User: The target is a NIPSNAP family containing protein from an Acidimicrobiia bacterium.

Target sequence: MTAQLRIYDIEEGKLEEFARLVSDHVIPPRLQYGFEIVGTWTIPANNQYCWIVSYEGPLSWEEAVERYYNSPERRNIAFDPDKYITKADLRQLEPI

Starting nanobody, numbered sequentially: QVQLQESGGGLVQAGGSLRLSCAASGGLSDLAVIAWFRQAPGKAREFAAGINTITGRIDYEDSVKGRFTISRDNAKNTMYLQMNSLKPEDTAVYYCAAETTISRARGIRLQKYDYWGKGTQVTVSS

A model of the two together, with the target as the first chain:
Amino acid sequence: MTAQLRIYDIEEGKLEEFARLVSDHVIPPRLQYGFEIVGTWTIPANNQYCWIVSYEGPLSWEEAVERYYNSPERRNIAFDPDKYITKADLRQLEPI
Amino acid sequence: QVQLQESGGGLVQAGGSLRLSCAASGGLSDLAVIAWFRQAPGKAREFAAGINTITGRIDYEDSVKGRFTISRDNAKNTMYLQMNSLKPEDTAVYYCAAETTISRARGIRLQKYDYWGKGTQVTVSS
Repeated sequence: MTAQLRIYDIEEGKLEEFARLVSDHVIPPRLQYGFEIVGTWTIPANNQYCWIVSYEGPLSWEEAVERYYNSPERRNIAFDPDKYITKADLRQLEPI
Repeated sequence: QVQLQESGGGLVQAGGSLRLSCAASGGLSDLAVIAWFRQAPGKAREFAAGINTITGRIDYEDSVKGRFTISRDNAKNTMYLQMNSLKPEDTAVYYCAAETTISRARGIRLQKYDYWGKGTQVTVSS
């Protein structure tokens, strides 16, 4: 199982809107392309959105990511993430 | 721990094309930003092109806009720089660089890049 922690700082005043956009437009295509969503959180004190995505399907993580980012669903996403995400930090997760 | 290795450099005549590759051991999908820098003899290293892997935003240095194209293939853990209409001024060592964090305020070109390749020479003759 491969899992990745994603921590985003969000444009001021946009945290709840961003969380809704992710739920509506990002999570369904992630699931469609074989990813699992371990969880989603906001950290309101920091104006941050945090989520953990994992994969345990027949492809490698890299192949699954490639298929997702080249998919019509991701390429035609109904909002521009760059208007919301002011900082992003990616962390590979190791199981205990 | 990401290791970057460039390939595809060489000698080409002005007006020609080259494609550079940057292989990222440990995976491209773990990087928030990946970029090409170049360093001409006697000059400071300068940004050429880069991509925010999370949002898809791409930035190019003005002197290469319209001639260079950055792209990636996550399945192969490789970033590419397609260089067309090459000029003698493009002669430089080209470096791949990357980082796991990106800040929009700094933009792609001013990120703190902690991971660097050893570079590949591109020489454009008249």

All structures and binding outcomes here are computational estimates, and none has been measured.

What does A32R do in the nanobody's CDR1?

Advisor: A32R is predicted to weaken binding sharply. The original alanine rests against the target's L90, while the mutant has no reliable placement on the target. A long, charged arginine probably fits poorly where a methyl group meets a hydrophobic side chain. The starting design remains the running best.

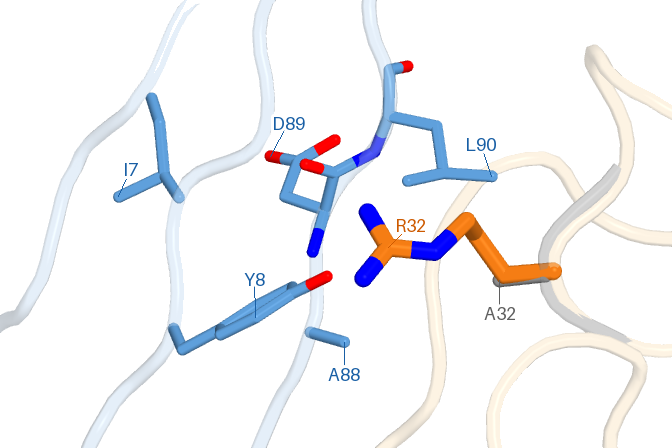
A32R, overlaid on the earlier design's pose near target A88, D89 and L90, with the old side chain gray, the new one orange and target residues blue. These views use one predicted model apiece and draw its polar contacts as dashes; the text goes by what most predictions agree on, which may be fewer bonds.

User: What about I54V in CDR2?

Advisor: The calculation favors I54V, and this mutant becomes the running best. Valine keeps isoleucine's packing against target Y8 and L90 and its backbone hydrogen bond to R74, and it adds contact with A88. The nanobody's T55 also reaches target I85. Trimming a carbon may let the loop settle closer into this hydrophobic patch.

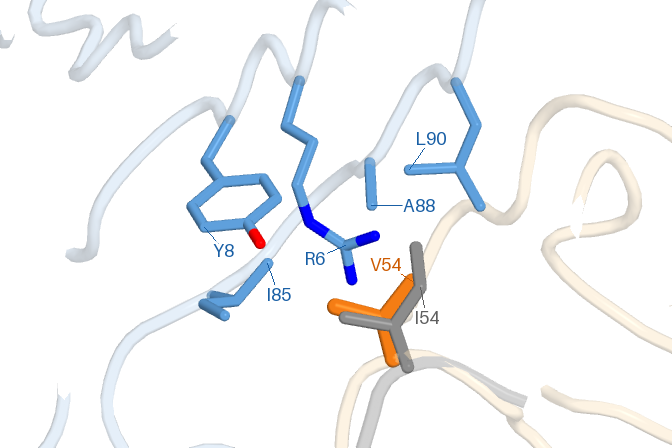
I54V with target Y8, I85, A88 and L90.

User: With V54 in place, how do L31N and A32N fare together in CDR1?

Advisor: The pair is much less likely to bind, by the model, and is dropped. L31 only grazes target L90 and A32 sits against it, but with both asparagines the binding position becomes uncertain. Polar amides may suit this nonpolar spot badly, though neither substitution can be blamed individually.

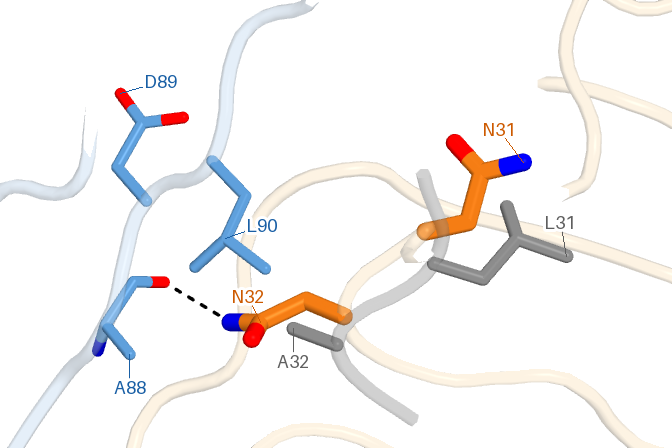
L31N and A32N near target A88, D89 and L90.

User: And D30N in CDR1 combined with T100H in CDR3?

Advisor: This mutant is a better predicted binder and takes over as the running best. In the V54 design, D30 lies against target Q92. N30 keeps that contact and hydrogen bonds to Q4 and Q92, plausibly because an amide can donate as well as accept. H100 preserves the backbone pairing with target L90 and trades threonine's hydrogen bond to R91 for packing against it. Either substitution, or both, could supply the gain.

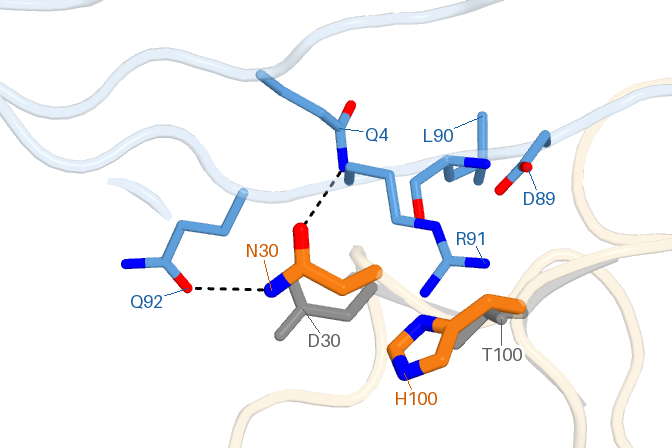
D30N and T100H with target Q4, L90, R91 and Q92.

User: What happens with S29R in CDR1?

Advisor: S29R is predicted to destabilize the complex, so serine stays. S29 hydrogen bonds to target W61 and touches V65. Arginine gives up those interactions, keeps the backbone bond to Q4, packs against W61 and Q92, and forms a salt bridge with E62 and a hydrogen bond to Q92. The nanobody's N30 also meets target R91. These additions apparently fail to repay the loss of serine's compact fit, perhaps because a flexible side chain is costly to hold still.

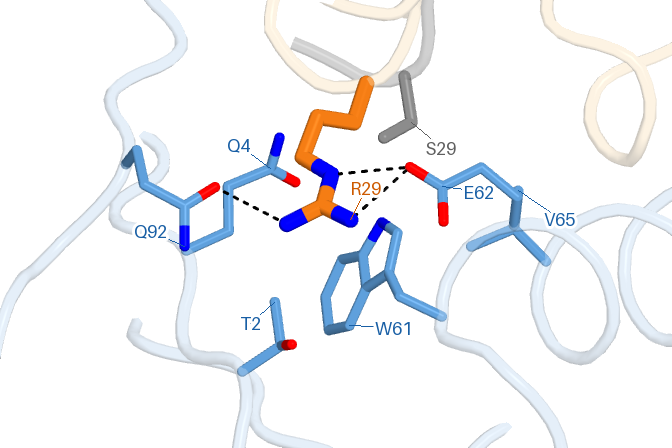
S29R with target Q4, W61, E62, V65 and Q92.

User: How does S103Q in CDR3 compare?

Advisor: Predicted binding is essentially unchanged. Serine only brushes target T86 and K87, whereas the longer glutamine lies against K87. That contact brings no evident benefit, and the running best keeps S103.

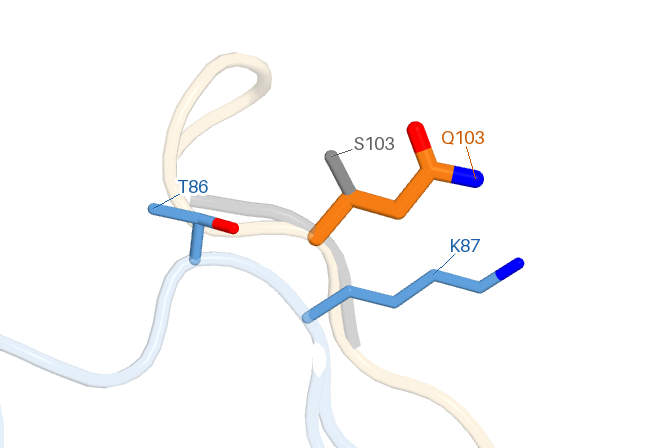
S103Q beside target T86 and K87.

User: What about G26T in CDR1?

Advisor: G26T is disfavored by the calculation and is set aside. Both residues make only glancing contact with target Q92, so the contacts don't explain the result. The loop may need glycine's backbone freedom.

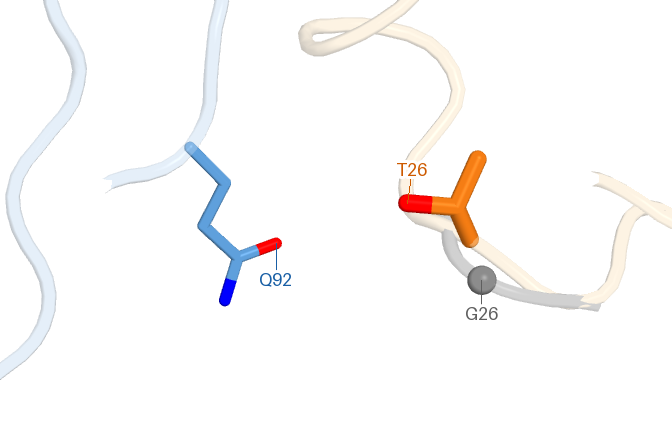
G26T near target Q92.

User: Suppose T55S in CDR2 comes with I102Q in CDR3?

Advisor: That mutant is a far poorer predicted binder, and neither substitution is kept. T55 packs against target P81, D82 and I85 and hydrogen bonds to D82. Serine, lacking the methyl group, retains only the D82 packing. Q102 maintains the backbone pairing with target A88 but replaces a branched hydrophobic side chain with a polar one. The losses show at 55, yet either substitution could be costly.

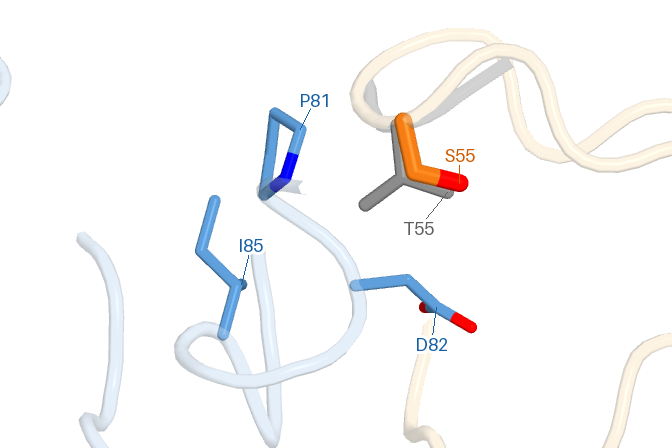
T55S with target P81, D82 and I85.

User: What does R104Y do in CDR3?

Advisor: It is predicted to weaken binding, so arginine remains. R104 forms a salt bridge with target E11, hydrogen bonds to the backbone of D82, and both packs and pairs backbones with T86. Tyrosine keeps the T86 interactions, hydrogen bonds to D82 and lies against D82 and I85, but the salt bridge is gone. Elsewhere, the nanobody's N52 bonds to target D82 and its I102 touches A88. Positive charge seems more valuable in this acidic area than the added packing.

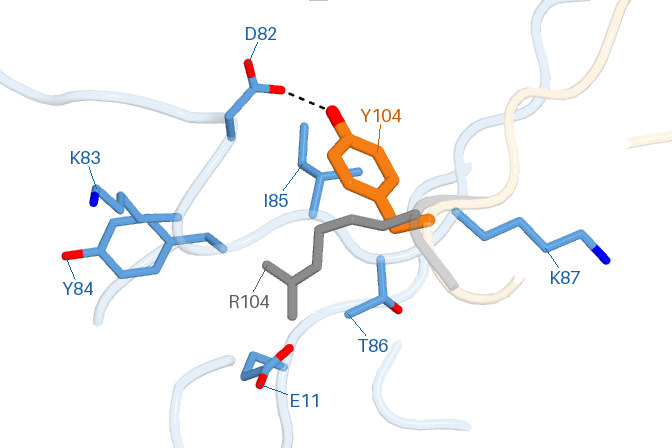
R104Y with target E11, D82, I85 and T86.

User: And N30H in CDR1 with H100Q in CDR3?

Advisor: By the model, this mutant is less likely to bind, so N30 and H100 stay. H30 still touches target Q92 but loses asparagine's hydrogen bonds to Q4 and Q92. Q100 holds the backbone pairing with L90 but lacks the ring's packing against R91. Both losses are plausible causes, and this pair cannot separate them.

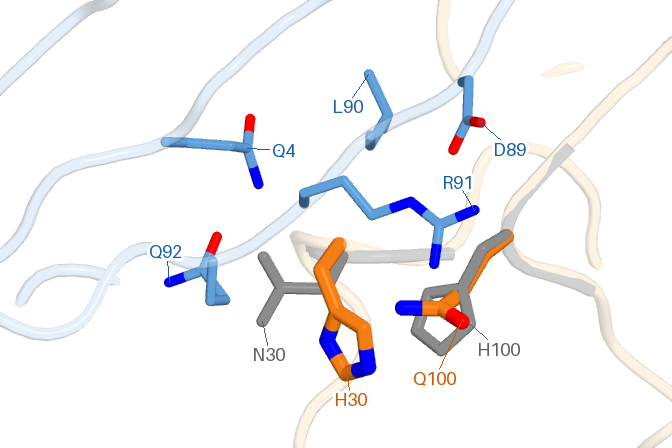
N30H and H100Q with target Q4, L90, R91 and Q92.

User: How does I102L fare in CDR3?

Advisor: The calculation strongly disfavors it, and the running best stands. Leucine keeps the backbone pairing with target A88. The nanobody's R104 gains a hydrogen bond to the backbone of target K83, while its T55 loses the one to D82. Those shifts hardly explain so large a drop. Isoleucine branches at its beta carbon, which suits an extended strand, so leucine may support this backbone pairing less well.

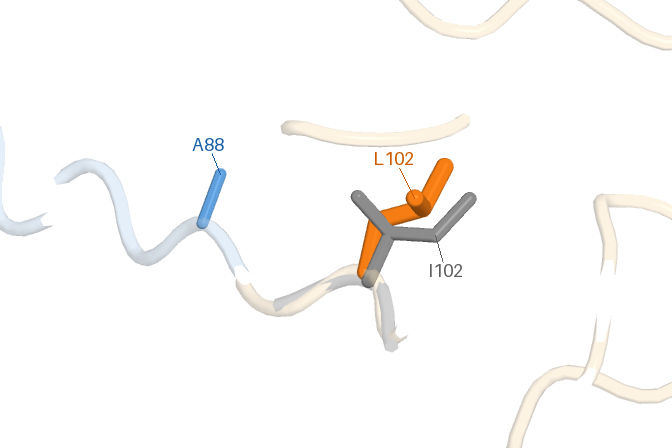
I102L beside target A88.

User: What about N52R in CDR2?

Advisor: N52R is predicted to destabilize the complex greatly and is discarded. Like asparagine, arginine only skims target D82, forming no salt bridge, and the nanobody's framework residue A75 loses contact with target E66. The bulkier side chain may disturb the loop or shift the nanobody, but the contacts leave the size of the effect unexplained.

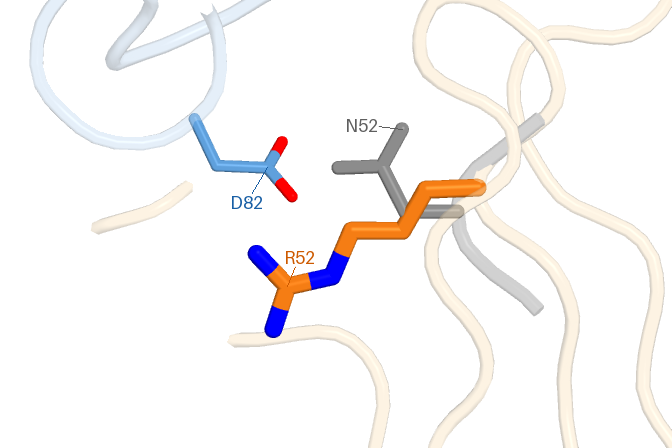
N52R near target D82.

User: What does A32R do now that the running best carries N30, V54 and H100?

Advisor: It again gives a much poorer predicted binder and is not kept. Alanine's contact with target L90 gives way to a complex the model cannot place with confidence. The other substitutions seem to have made no room for arginine.

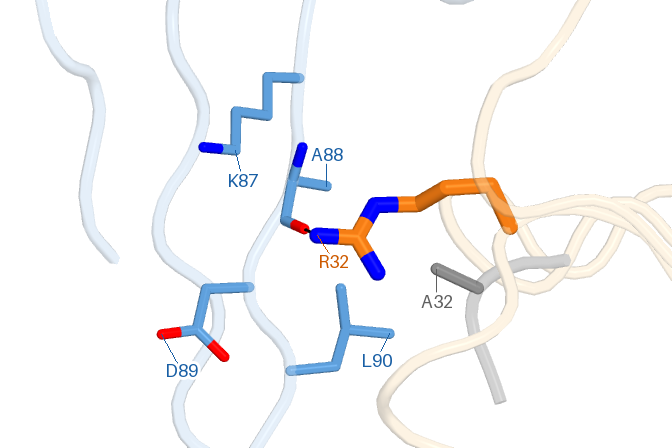
A32R near target K87, A88, D89 and L90.

User: And I102V in CDR3?

Advisor: I102V is predicted to strengthen binding, making this mutant the running best. The backbone pairing with target A88 is the same, so the contacts offer no direct explanation. Valine retains the beta branch that leucine and glutamine lack, and its smaller size may fit more easily than isoleucine.

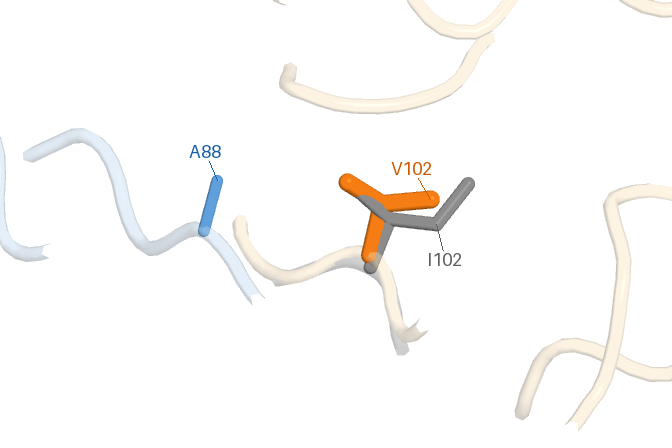
I102V beside target A88.

User: With V102 carried forward, what about N52K in CDR2 plus S103K in CDR3?

Advisor: This mutant is far less likely to bind, by the model, and is dropped. N52 sits at the fringe of target D82, and S103 at that of T86 and K87. With both lysines, no dependable binding position emerges. K103 might repel K87, and K52 might share arginine's difficulty at that position, but their effects are not separated.

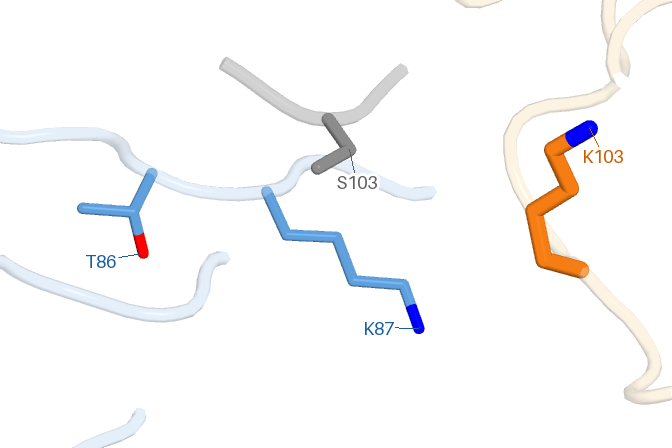
S103K, overlaid on the earlier design's pose near target T86 and K87.

User: What happens with T53W in CDR2?

Advisor: T53W is heavily disfavored by the calculation, so threonine stays. T53 lightly touches target Y69 and L90, and tryptophan keeps only the faint Y69 contact. That small change says little about the cause, though the large ring may distort the loop carrying V54 and T55.

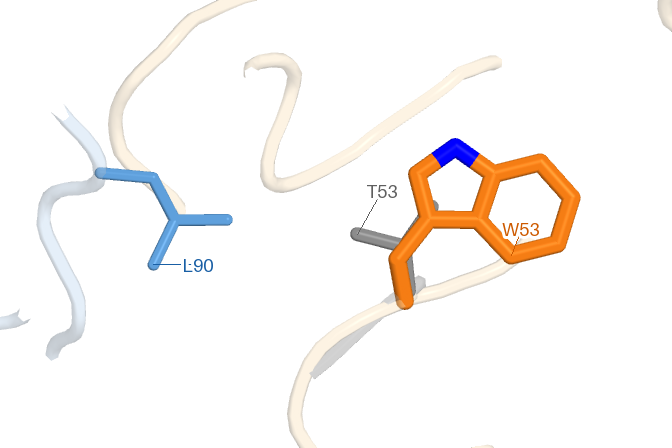
T53W near target L90.

User: How about L31F in CDR1 together with R104K in CDR3?

Advisor: The pair is predicted to stabilize the complex and becomes the running best. F31, like leucine, only grazes target L90. K104 keeps the T86 interactions and the bond to D82's backbone, but exchanges the E11 salt bridge for one with D82, which it also packs against. This fits a preference for positive charge at 104, although F31 may contribute too.

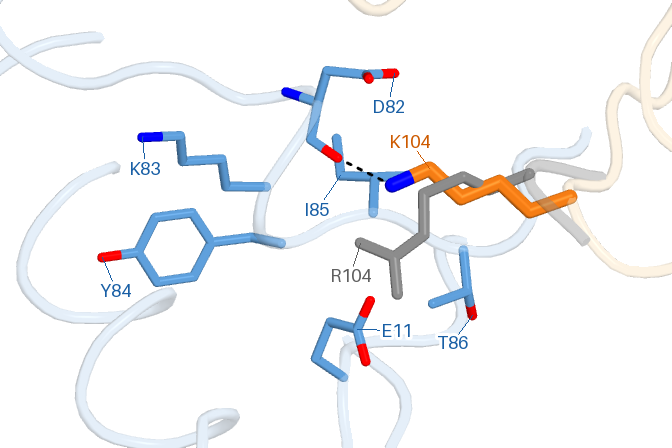
R104K with target E11, D82 and T86.

User: And H100S with V102I, both in CDR3?

Advisor: This mutant is a poorer predicted binder, so both substitutions are dropped. S100 keeps the backbone pairing with target L90 but loses the packing against R91. In this background, valine and isoleucine at 102 both pair with and pack against A88. The nanobody's K104 also loses its salt bridge to target D82. Valine's earlier advantage suggests V102I bears some of the cost, and H100S may add to it.

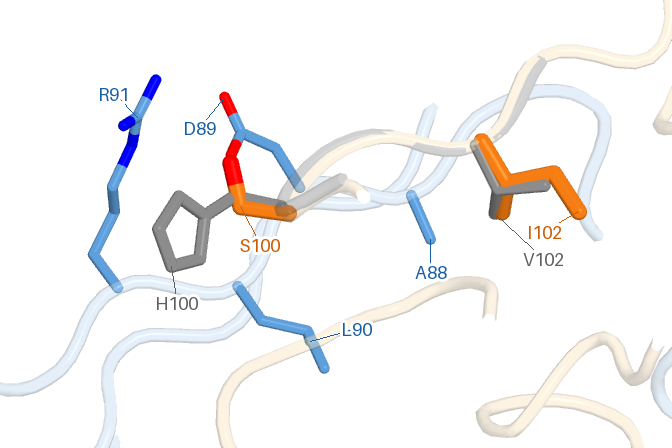
H100S and V102I with target A88, L90 and R91.

User: Which design comes out best overall?

Advisor: The one carrying D30N, L31F, I54V, T100H, I102V and R104K. It is a far better predicted binder than the start, and its interface is modelled with confidence.

Final sequence: QVQLQESGGGLVQAGGSLRLSCAASGGLSNFAVIAWFRQAPGKAREFAAGINTVTGRIDYEDSVKGRFTISRDNAKNTMYLQMNSLKPEDTAVYYCAAEHTVSKARGIRLQKYDYWGKGTQVTVSS

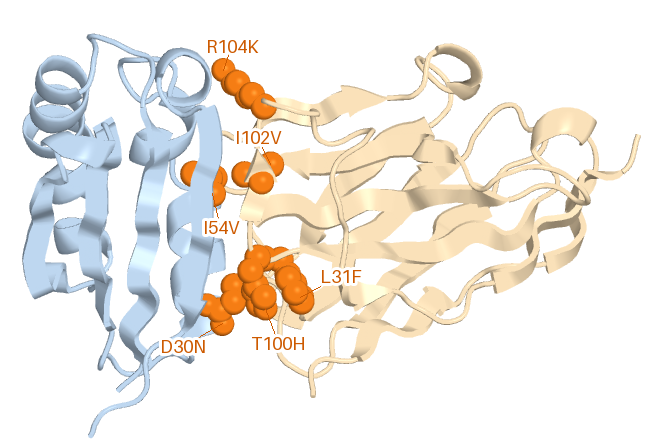
The final complex, with the target pale blue, the nanobody pale orange and side chains that differ from the start as orange spheres.

User: What does this target want from a binder?

Advisor: The predictions favor a CDR3 that runs along the target's strand, with the backbones of nanobody residues 100, 102 and 104 paired to target L90, A88 and T86. They prefer small, beta-branched valine at 102 and a positive side chain at 104 near target D82 or E11. Histidine at 100 against target R91 and asparagine at 30 bonding to Q4 and Q92 also appear suitable, though they were only tested together.

Around target Y8, A88 and L90, compact hydrophobic residues are favored: alanine at nanobody position 32 and valine at 54. Serine at 29 serves target W61, while T55 covers P81, D82 and I85. In the final model, the nanobody's R57 also forms a salt bridge with target D82, and its framework residues N74 and A75 meet the helix around E66, though none of these was varied.

The calculations argue against arginine at 29, 32 or 52, tryptophan at 53, threonine at 26, leucine at 102 and tyrosine at 104. Longer side chains that merely add contacts bring no reliable predicted gain, and positions that scarcely touch the target can still be costly to change.